Designing a minibinder for lectoxin-Thr1

The target is the C-type lectin lectoxin-Thr1 from Anolis: MDRFLSCTLGFVMVGLSLQGRTKQDAAVKSCPPELLSYRKDCYKFFSFKVSWIEAEKICQDYMPGAHLTSVDSFAEMSEIDTYVLDNYNYFENVWIGLYRVGKNKSIPAEKIKWFWSDGSSSRYRYWDEGEPNNKNYRENCVELLHDTGFRYWNDEDCDSKRRFLCKYKL

The starting binder is: GKEMKEKFIKVLKELKKQAKDPLLKKVLEEQIKYRKRIVENEVDISDDRTEKLMERAKRVVRESNQ

Here is the predicted structure of the unmutated complex.
């Protein structure tokens, strides 16, 4: 089984966990073993379905500084899609932290301003072909499409119920 | 249908052989695993959608190799 991405051999992790309240654990921060660890960030997938706003609130309540995930690079996106694909057998789309404000249906797609809920300035985007299309002029939130292997993005009605991915910094 | 989904898996295997970029090869390998699960679980994806995803994968590899 090749899904031991950020985990060391189980023996080492078990040993540290048994001593887990020691100064060593306090001095060396690491993501919990069940979370994706990438650079200095931890990612938590939530399998229940809620609106985008509810998802963002759940992320913030989960851990100080946590939000729906931002994405800064192809490498980060590849870690995310691998994490979701390899560890969770869900065939449903997933909320991420990209959103826009406003109801102005006359704005050309290239002039739409998108924001990350965590305040990231990342301009990285990986839209599915033909997206964002602002279907029905209500699609202000962004999801990973399961039928692309969670690689490509779609704008979607923020009231839609989706599974979601939170990110926090160590 | 099942036939189109299995065709996509075969195309992805060929694209993995052609891809020069190691990260893209890894991504294609994970996509192959996922597409097998789509077949195994009988996930409802139209033939038209599957074909569009397949054609995009071809373009991504071609452009990556340039």
């Amino acid at each position: 089984m090749d899904r031991f991405l950020s985990c060391t051999l189980g023996f080492v992790m078990v040993g540290l966990s048994l001593q887990g309240r020691t100064k060593q654990d306090a001095a060396v921060k690491s993501c919990p073993p069940e979370l994706l660890s990438y650079r200095k960030d931890c990612y938590k997938f939530f399998s229940f379905k809620v609106s985008w706003i509810e998802a963002e609130k759940i992320c913030q309540d989960y851990m100080p500084g946590a939000h729906l995930t931002s994405v800064d690079s192809f490498a980060e996106m590849s870690e995310i899609d691998t994490y979701v694909l390899d560890n969770y057998n869900y065939f449903e789309n997933v909320w991420i932290g990209l959103y826009r404000v406003g109801k102005n249906k006359s704005i050309p797609a290239e002039k739409i301003k998108w924001f990350w809920s965590d305040g990231s300035s990342s301009r990285y985007r990986y839209w599915d072909e033909g997206e964002p299309n602002n279907k029905n002029y209500r699609e202000n939130c962004v999801e990973l499409l399961h039928d692309t292997g969670f690689r490509y993005w779609n704008d979607e009605d923020c009231d839609s119920k989706r599974r979601f991915l939170c990110k926090y910094k160590l | 249908g099942k036939e189109m989904k299995e065709k996509f898996i075969k195309v992805l295997k060929e694209l993995k052989k052609q891809a020069k970029d190691p990260l893209l090869k890894k991504v294609l390998e994970e996509q192959i695993k996922y597409r097998k699960r789509i077949v195994e679980n009988e996930v409802d994806i139209s033939d038209d959608r599957t074909e569009k995803l397949m054609e995009r994968a071809k373009r991504v590899v071609r452009e990556s190799n340039q």

All structures and binding effects described here are predicted by computation, not measured at the bench.

Q: Does E30I/K33E/R56D reduce the binder's predicted affinity for the target?

A: Yes, it is predicted to reduce it, and the design has no reliable pose. Binder E30 lay against target T82, unfavorably close to target D86, while binder K33 had no lasting contact. Binder R56 hydrogen-bonded to the target's W127 backbone, paired with its D128 and packed against its Y152. An aspartate there probably repels D128, though the mutations are not tested separately. The starting binder remains the parent sequence, the best so far and the basis for the next design.

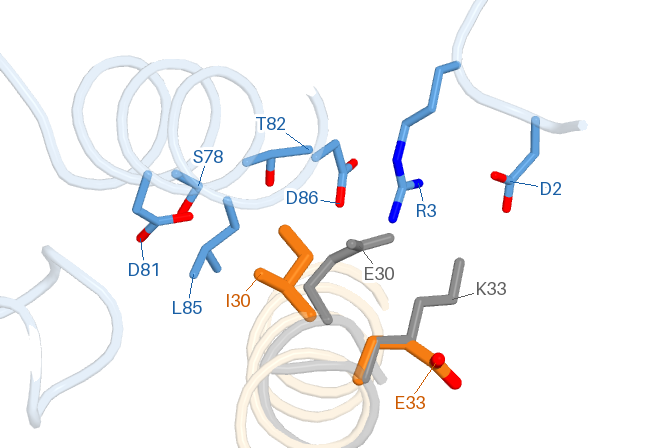
E30I and K33E on the parent's pose near target T82 and D86, with old side chains gray, new ones orange and target residues blue. These views use one predicted model apiece and draw its polar contacts as dashes; the text follows the consensus of the predictions, so the two can differ.

Q: Estimate whether D44K improves, impairs, or maintains binding.

A: It likely improves it, by a large predicted margin. Neither side chain at this binder loop position touches the target steadily, so contacts do not explain the gain. A more positive binder may suit this acidic site. D44K enters the parent sequence.

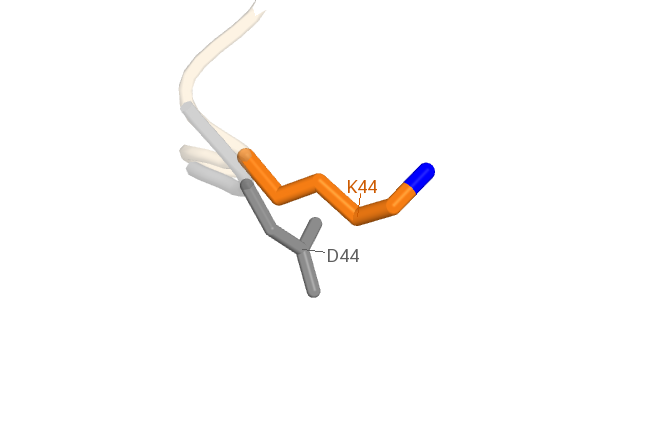
D44K, with no target residue near enough to draw.

Q: My colleague thinks E30K/R37K/R49K should bind more poorly than the parent sequence. Do the predictions agree?

A: No, it is predicted to bind more strongly. On binder helix 2, K30 still rests on target T82 and now forms a salt bridge with target D86. Binder position 37 trades a hydrogen bond to the target's L85 backbone for packing against its F91. On helix 3, K49 keeps the salt bridges to target D128 and D147, and L53 gains contact with target Y152. Turning repulsion into attraction at position 30 is a plausible cause, but is not isolated. All three mutations are kept.

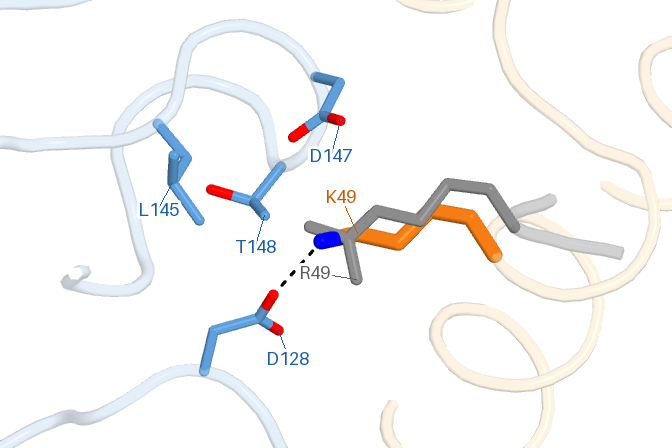
R49K beside target D128, L145, D147 and T148.

Q: Would the binder bind better or worse after E42N/T50I/S64A?

A: Neither, predicted binding is similar. Binder position 42 lies in a loop and positions 50 and 64 in helix 3, all without steady target contacts before or after. A hydrogen bond from binder R56 to target Y152 disappears at no evident cost. The parent sequence stays.

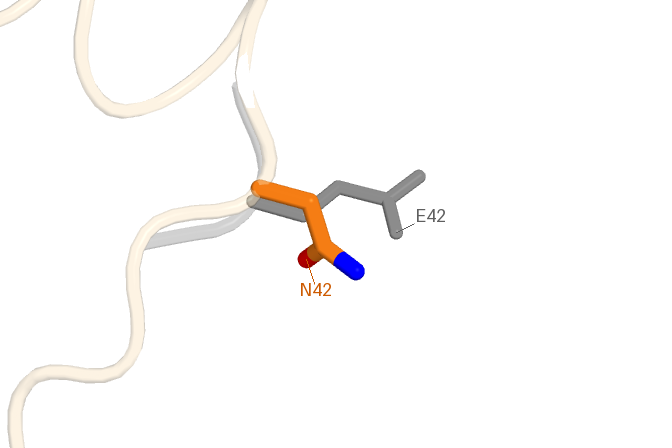
E42N, with no target residue within drawing range.

Q: Consider L23F. Does it raise, lower, or preserve binding to the target?

A: It lowers predicted binding sharply. Binder L23, on helix 2, nestled against target F74 and A75, and with phenylalanine the binder cannot be placed reliably. Both residues are hydrophobic, so the rigid, bulkier ring is probably the wrong shape for this patch. The mutation is dropped.

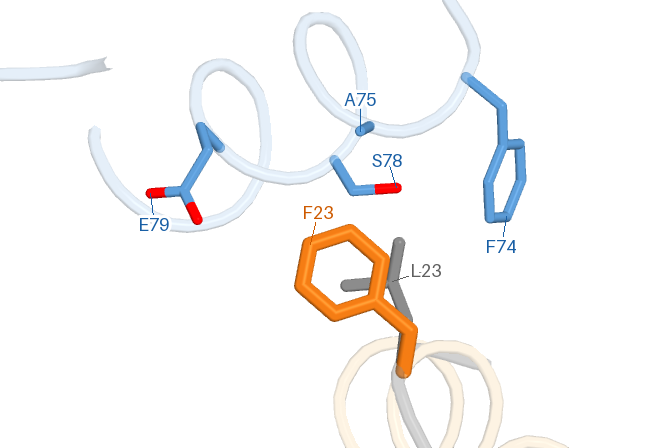
L23F on the parent's pose, near target F74, A75, S78 and E79.

Q: Say what L23I/K37L/R56S does to the interaction with the target.

A: It greatly loosens the modelled interaction. Binder I23 keeps target F74 but loses A75. Binder L37 only grazes target N89 and F91, whereas lysine packed against F91. Binder S56 still hydrogen-bonds to target Y152, but loses the packing there and the bond to the W127 backbone. These losses may add up, and none of the mutations is kept.

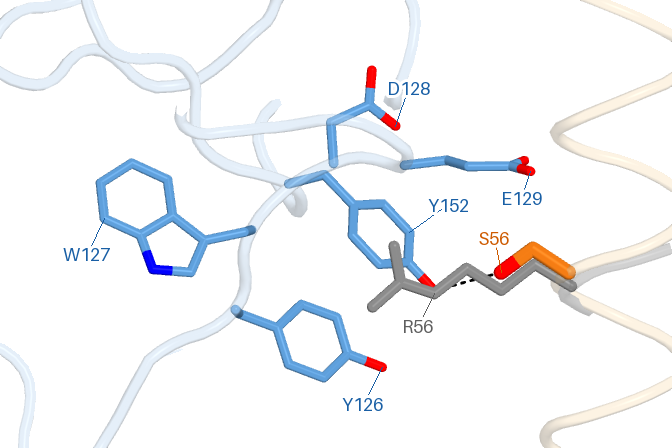
R56S near target W127, D128 and Y152.

Q: Does I38V/E42N/T50I reduce the binder's predicted affinity?

A: No, it is predicted to leave it about as is. Binder position 38, on helix 2, only brushes target F91 with either side chain, and positions 42 and 50 still lack steady contacts. Binder K49 gains packing against target D147, while binder R56 loses its hydrogen bond to target Y152. The parent sequence is unchanged.

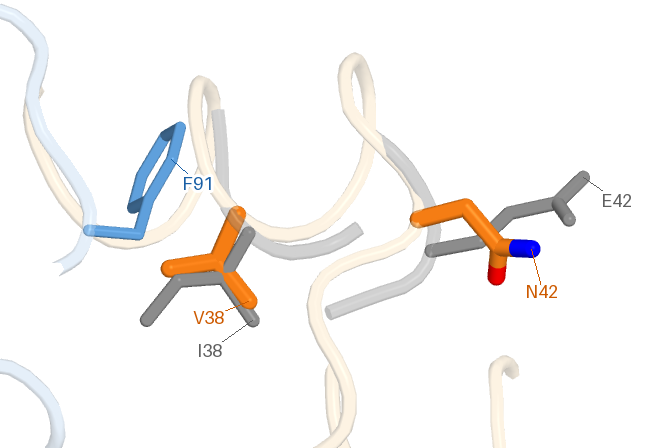
I38V and E42N with target F91.

Q: Estimate whether I38V alone improves, impairs, or maintains binding.

A: It likely impairs it, and the predicted loss is large. Valine skims target F91 much as isoleucine did, so the contacts offer no explanation. Because the same mutation was tolerated alongside E42N/T50I, any rule for this position is uncertain. The binder keeps I38.

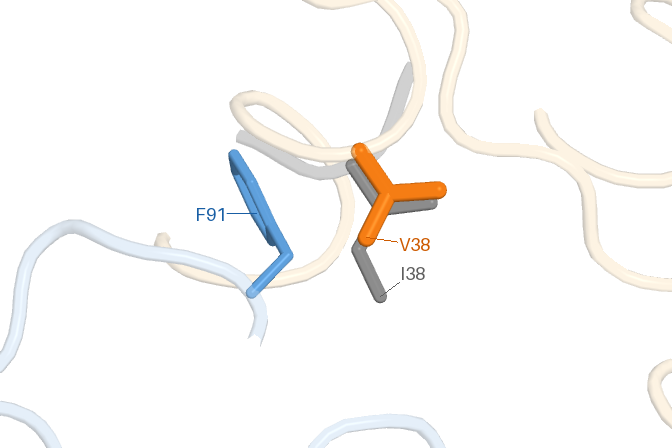
I38V beside target F91.

Q: Is my colleague right to expect L23I/L24F/R35Y to bind more poorly than the parent sequence?

A: Yes, predicted binding is far poorer. All three positions lie on binder helix 2. I23 again holds target F74 without A75, F24 packs against target F74 where leucine hardly reached it, and Y35 keeps arginine's hydrogen bond to the target's D147 backbone. The added aromatic contact does not rescue the design. L23I is a suspect, as is the lost charge at position 35. The design is set aside.

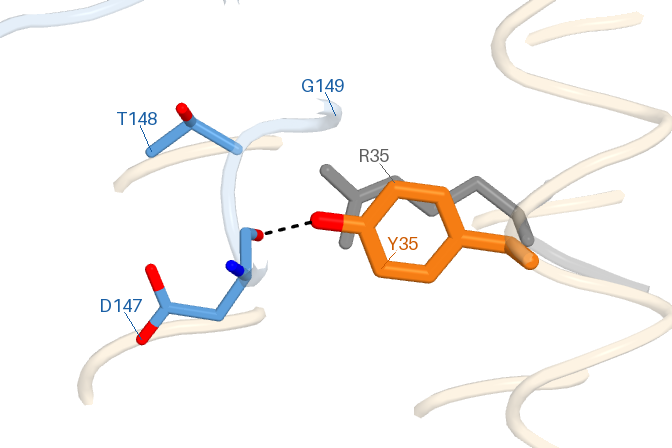
R35Y near target D147, T148 and G149.

Q: Would the binder bind better or worse after L23M/L53V/V60A?

A: Much worse, according to the prediction, and no dependable pose emerges. Binder L23 had contacted target F74 and A75. On helix 3, L53 lay against target T148 and Y152, and V60 lightly touched target Y126 and Y152. Reshaping one hydrophobic contact while shrinking another may weaken both helices' hold. The parent sequence stands.

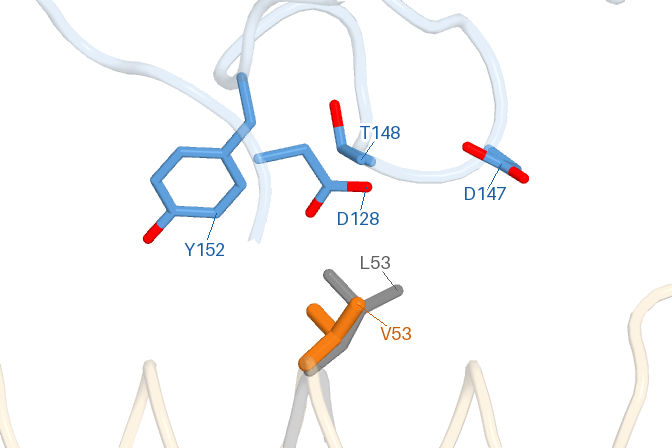
L53V on the parent's pose, near target T148 and Y152.

Q: Consider L23F/K37L/I45M. Does it raise, lower, or preserve binding?

A: It lowers predicted binding greatly. The binder adopts a different pose, with F23 against target D81, L85, G149 and R151 instead of F74 and A75. Binder position 37 loses target F91, and loop position 45 loses target D147. This fits the idea that phenylalanine is ill suited to the original patch. Nothing is carried forward.

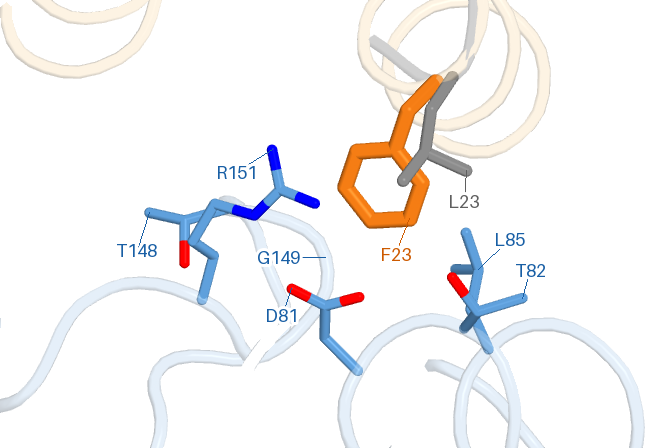
L23F near target D81, L85, G149 and R151, with the old binder overlaid on the new pose.

Q: Say what L23E/Q31R/K52Y does to the interaction.

A: It loosens the predicted interaction severely, leaving no trustworthy pose. Glutamate puts a charge where binder L23 met nonpolar target F74 and A75, which is probably costly. Binder Q31, on helix 2, had only glancing contact with target L85, T148, G149 and R151, as did K52, on helix 3, with target E129. Their share of the loss is unknown, and all three mutations are discarded.

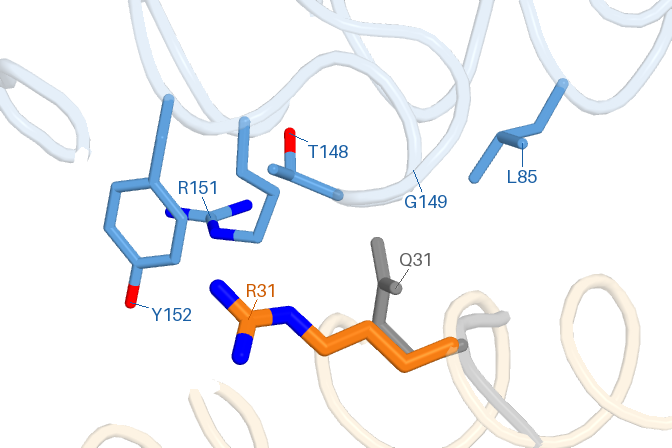
Q31R on the parent's pose, near target L85, T148, G149 and R151.

Q: Does R56V reduce the binder's predicted affinity?

A: Yes, the computed reduction is large. Binder R56 hydrogen-bonded to the target's W127 backbone and Y152, and lay against the Y152 ring. Valine is short and its side chain cannot form hydrogen bonds, which probably explains why no clear pose remains. This single mutation shows that position 56 matters in its own right, and R56 stays.

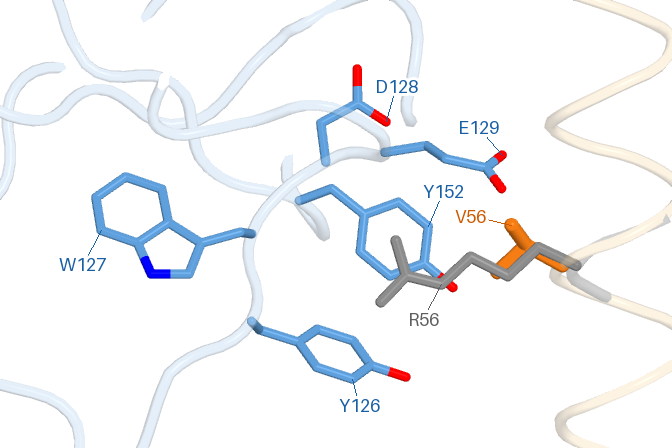
R56V on the parent's pose, near target W127, D128 and Y152.

Q: Estimate whether Q31R/K37M/K52N improves, impairs, or maintains binding.

A: It likely impairs it, with a large predicted loss and an uncertain pose. Binder K37 had packed against target F91, while Q31 and K52 made only light contacts. Arginine at 31 may crowd or repel target R151, and removing two lysines may weaken attraction to the acidic site. The parent sequence is retained.

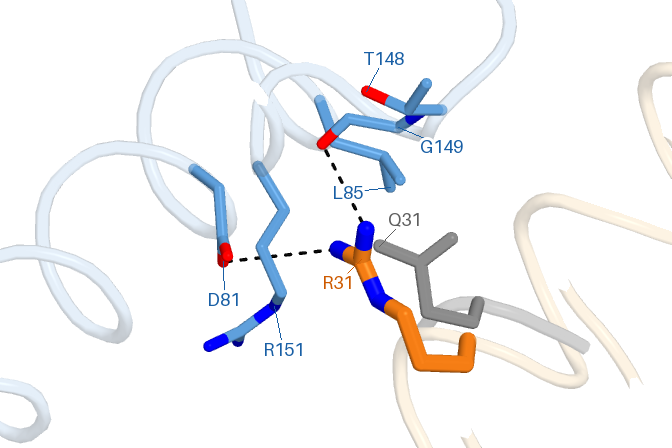
Q31R near target D81, L85, G149 and R151.

Q: My colleague expects K26R/K33L/D48E to bind more poorly than the parent sequence. What is your opinion?

A: It is predicted to bind more strongly. Binder K26, on helix 2, had no stable partner, but arginine forms a salt bridge with target E79. Binder positions 33 and 48, on helices 2 and 3, make no steady contact before or after. The new bridge is the most visible explanation, although the other mutations may contribute. All three join the parent sequence.

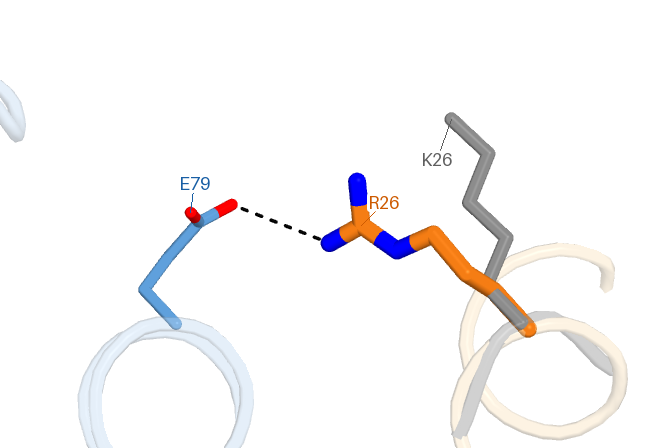
K26R with target E79.

Q: Would the binder bind better or worse after L53M/R56E/R59N?

A: Far worse, by prediction, with no convincing pose. On binder helix 3, L53 had packed against target T148 and Y152, R56 had engaged target W127 and Y152, and R59 had paired with target E129. Removing both arginines and placing glutamate near target D128 and E129 probably turns attraction into repulsion. These mutations are not kept.

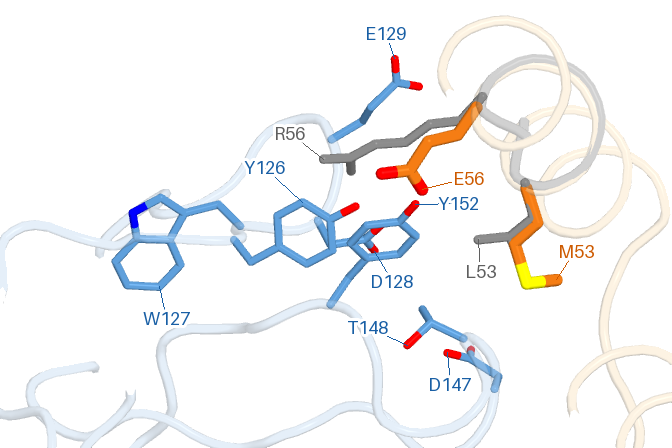
R56E and L53M on the parent's pose, near target W127, D128, E129, T148 and Y152.

The best design overall carries K26R/E30K/K33L/R37K/D44K/D48E/R49K and is predicted to bind far better than the start, with a confidently modelled interface. Its sequence is: GKEMKEKFIKVLKELKKQAKDPLLKRVLEKQILYRKKIVENEVKISDEKTEKLMERAKRVVRESNQ

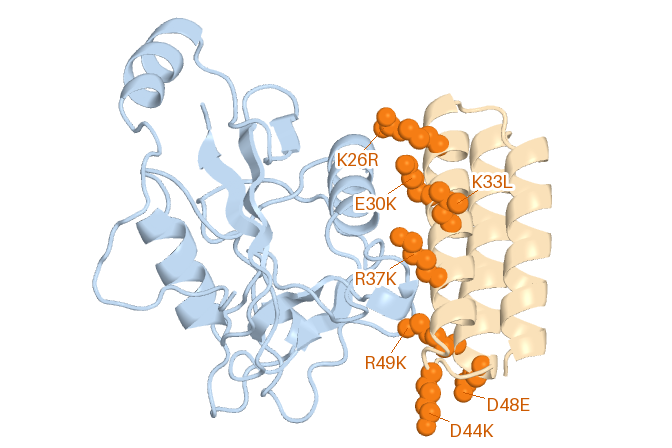
The final complex, with the target pale blue, the binder pale orange and the mutated side chains as orange spheres.

The predictions favor positive binder side chains facing the target's acids: R26 at E79, K30 at D86, K49 at D128 and D147, and R59 at E129. They also favor lysine over aspartate at binder position 44, despite its lack of contacts, and arginine at 56 against target W127 and Y152.

For packing, they favor binder L23 on target F74 and A75, and binder L53 on target T148 and Y152. Binder K37, N41 and V43 gather around target F91. Binder Y34 contacts a broad target patch including L85, F91, H146 and F150, though no mutation tests it.

The predictions argue against acidic residues facing the target's acids, and against replacing binder L23 or R56, since every design that does so fares worse. Q31R, seen only in combination, and I38V, whose effect varies with its companions, also call for caution.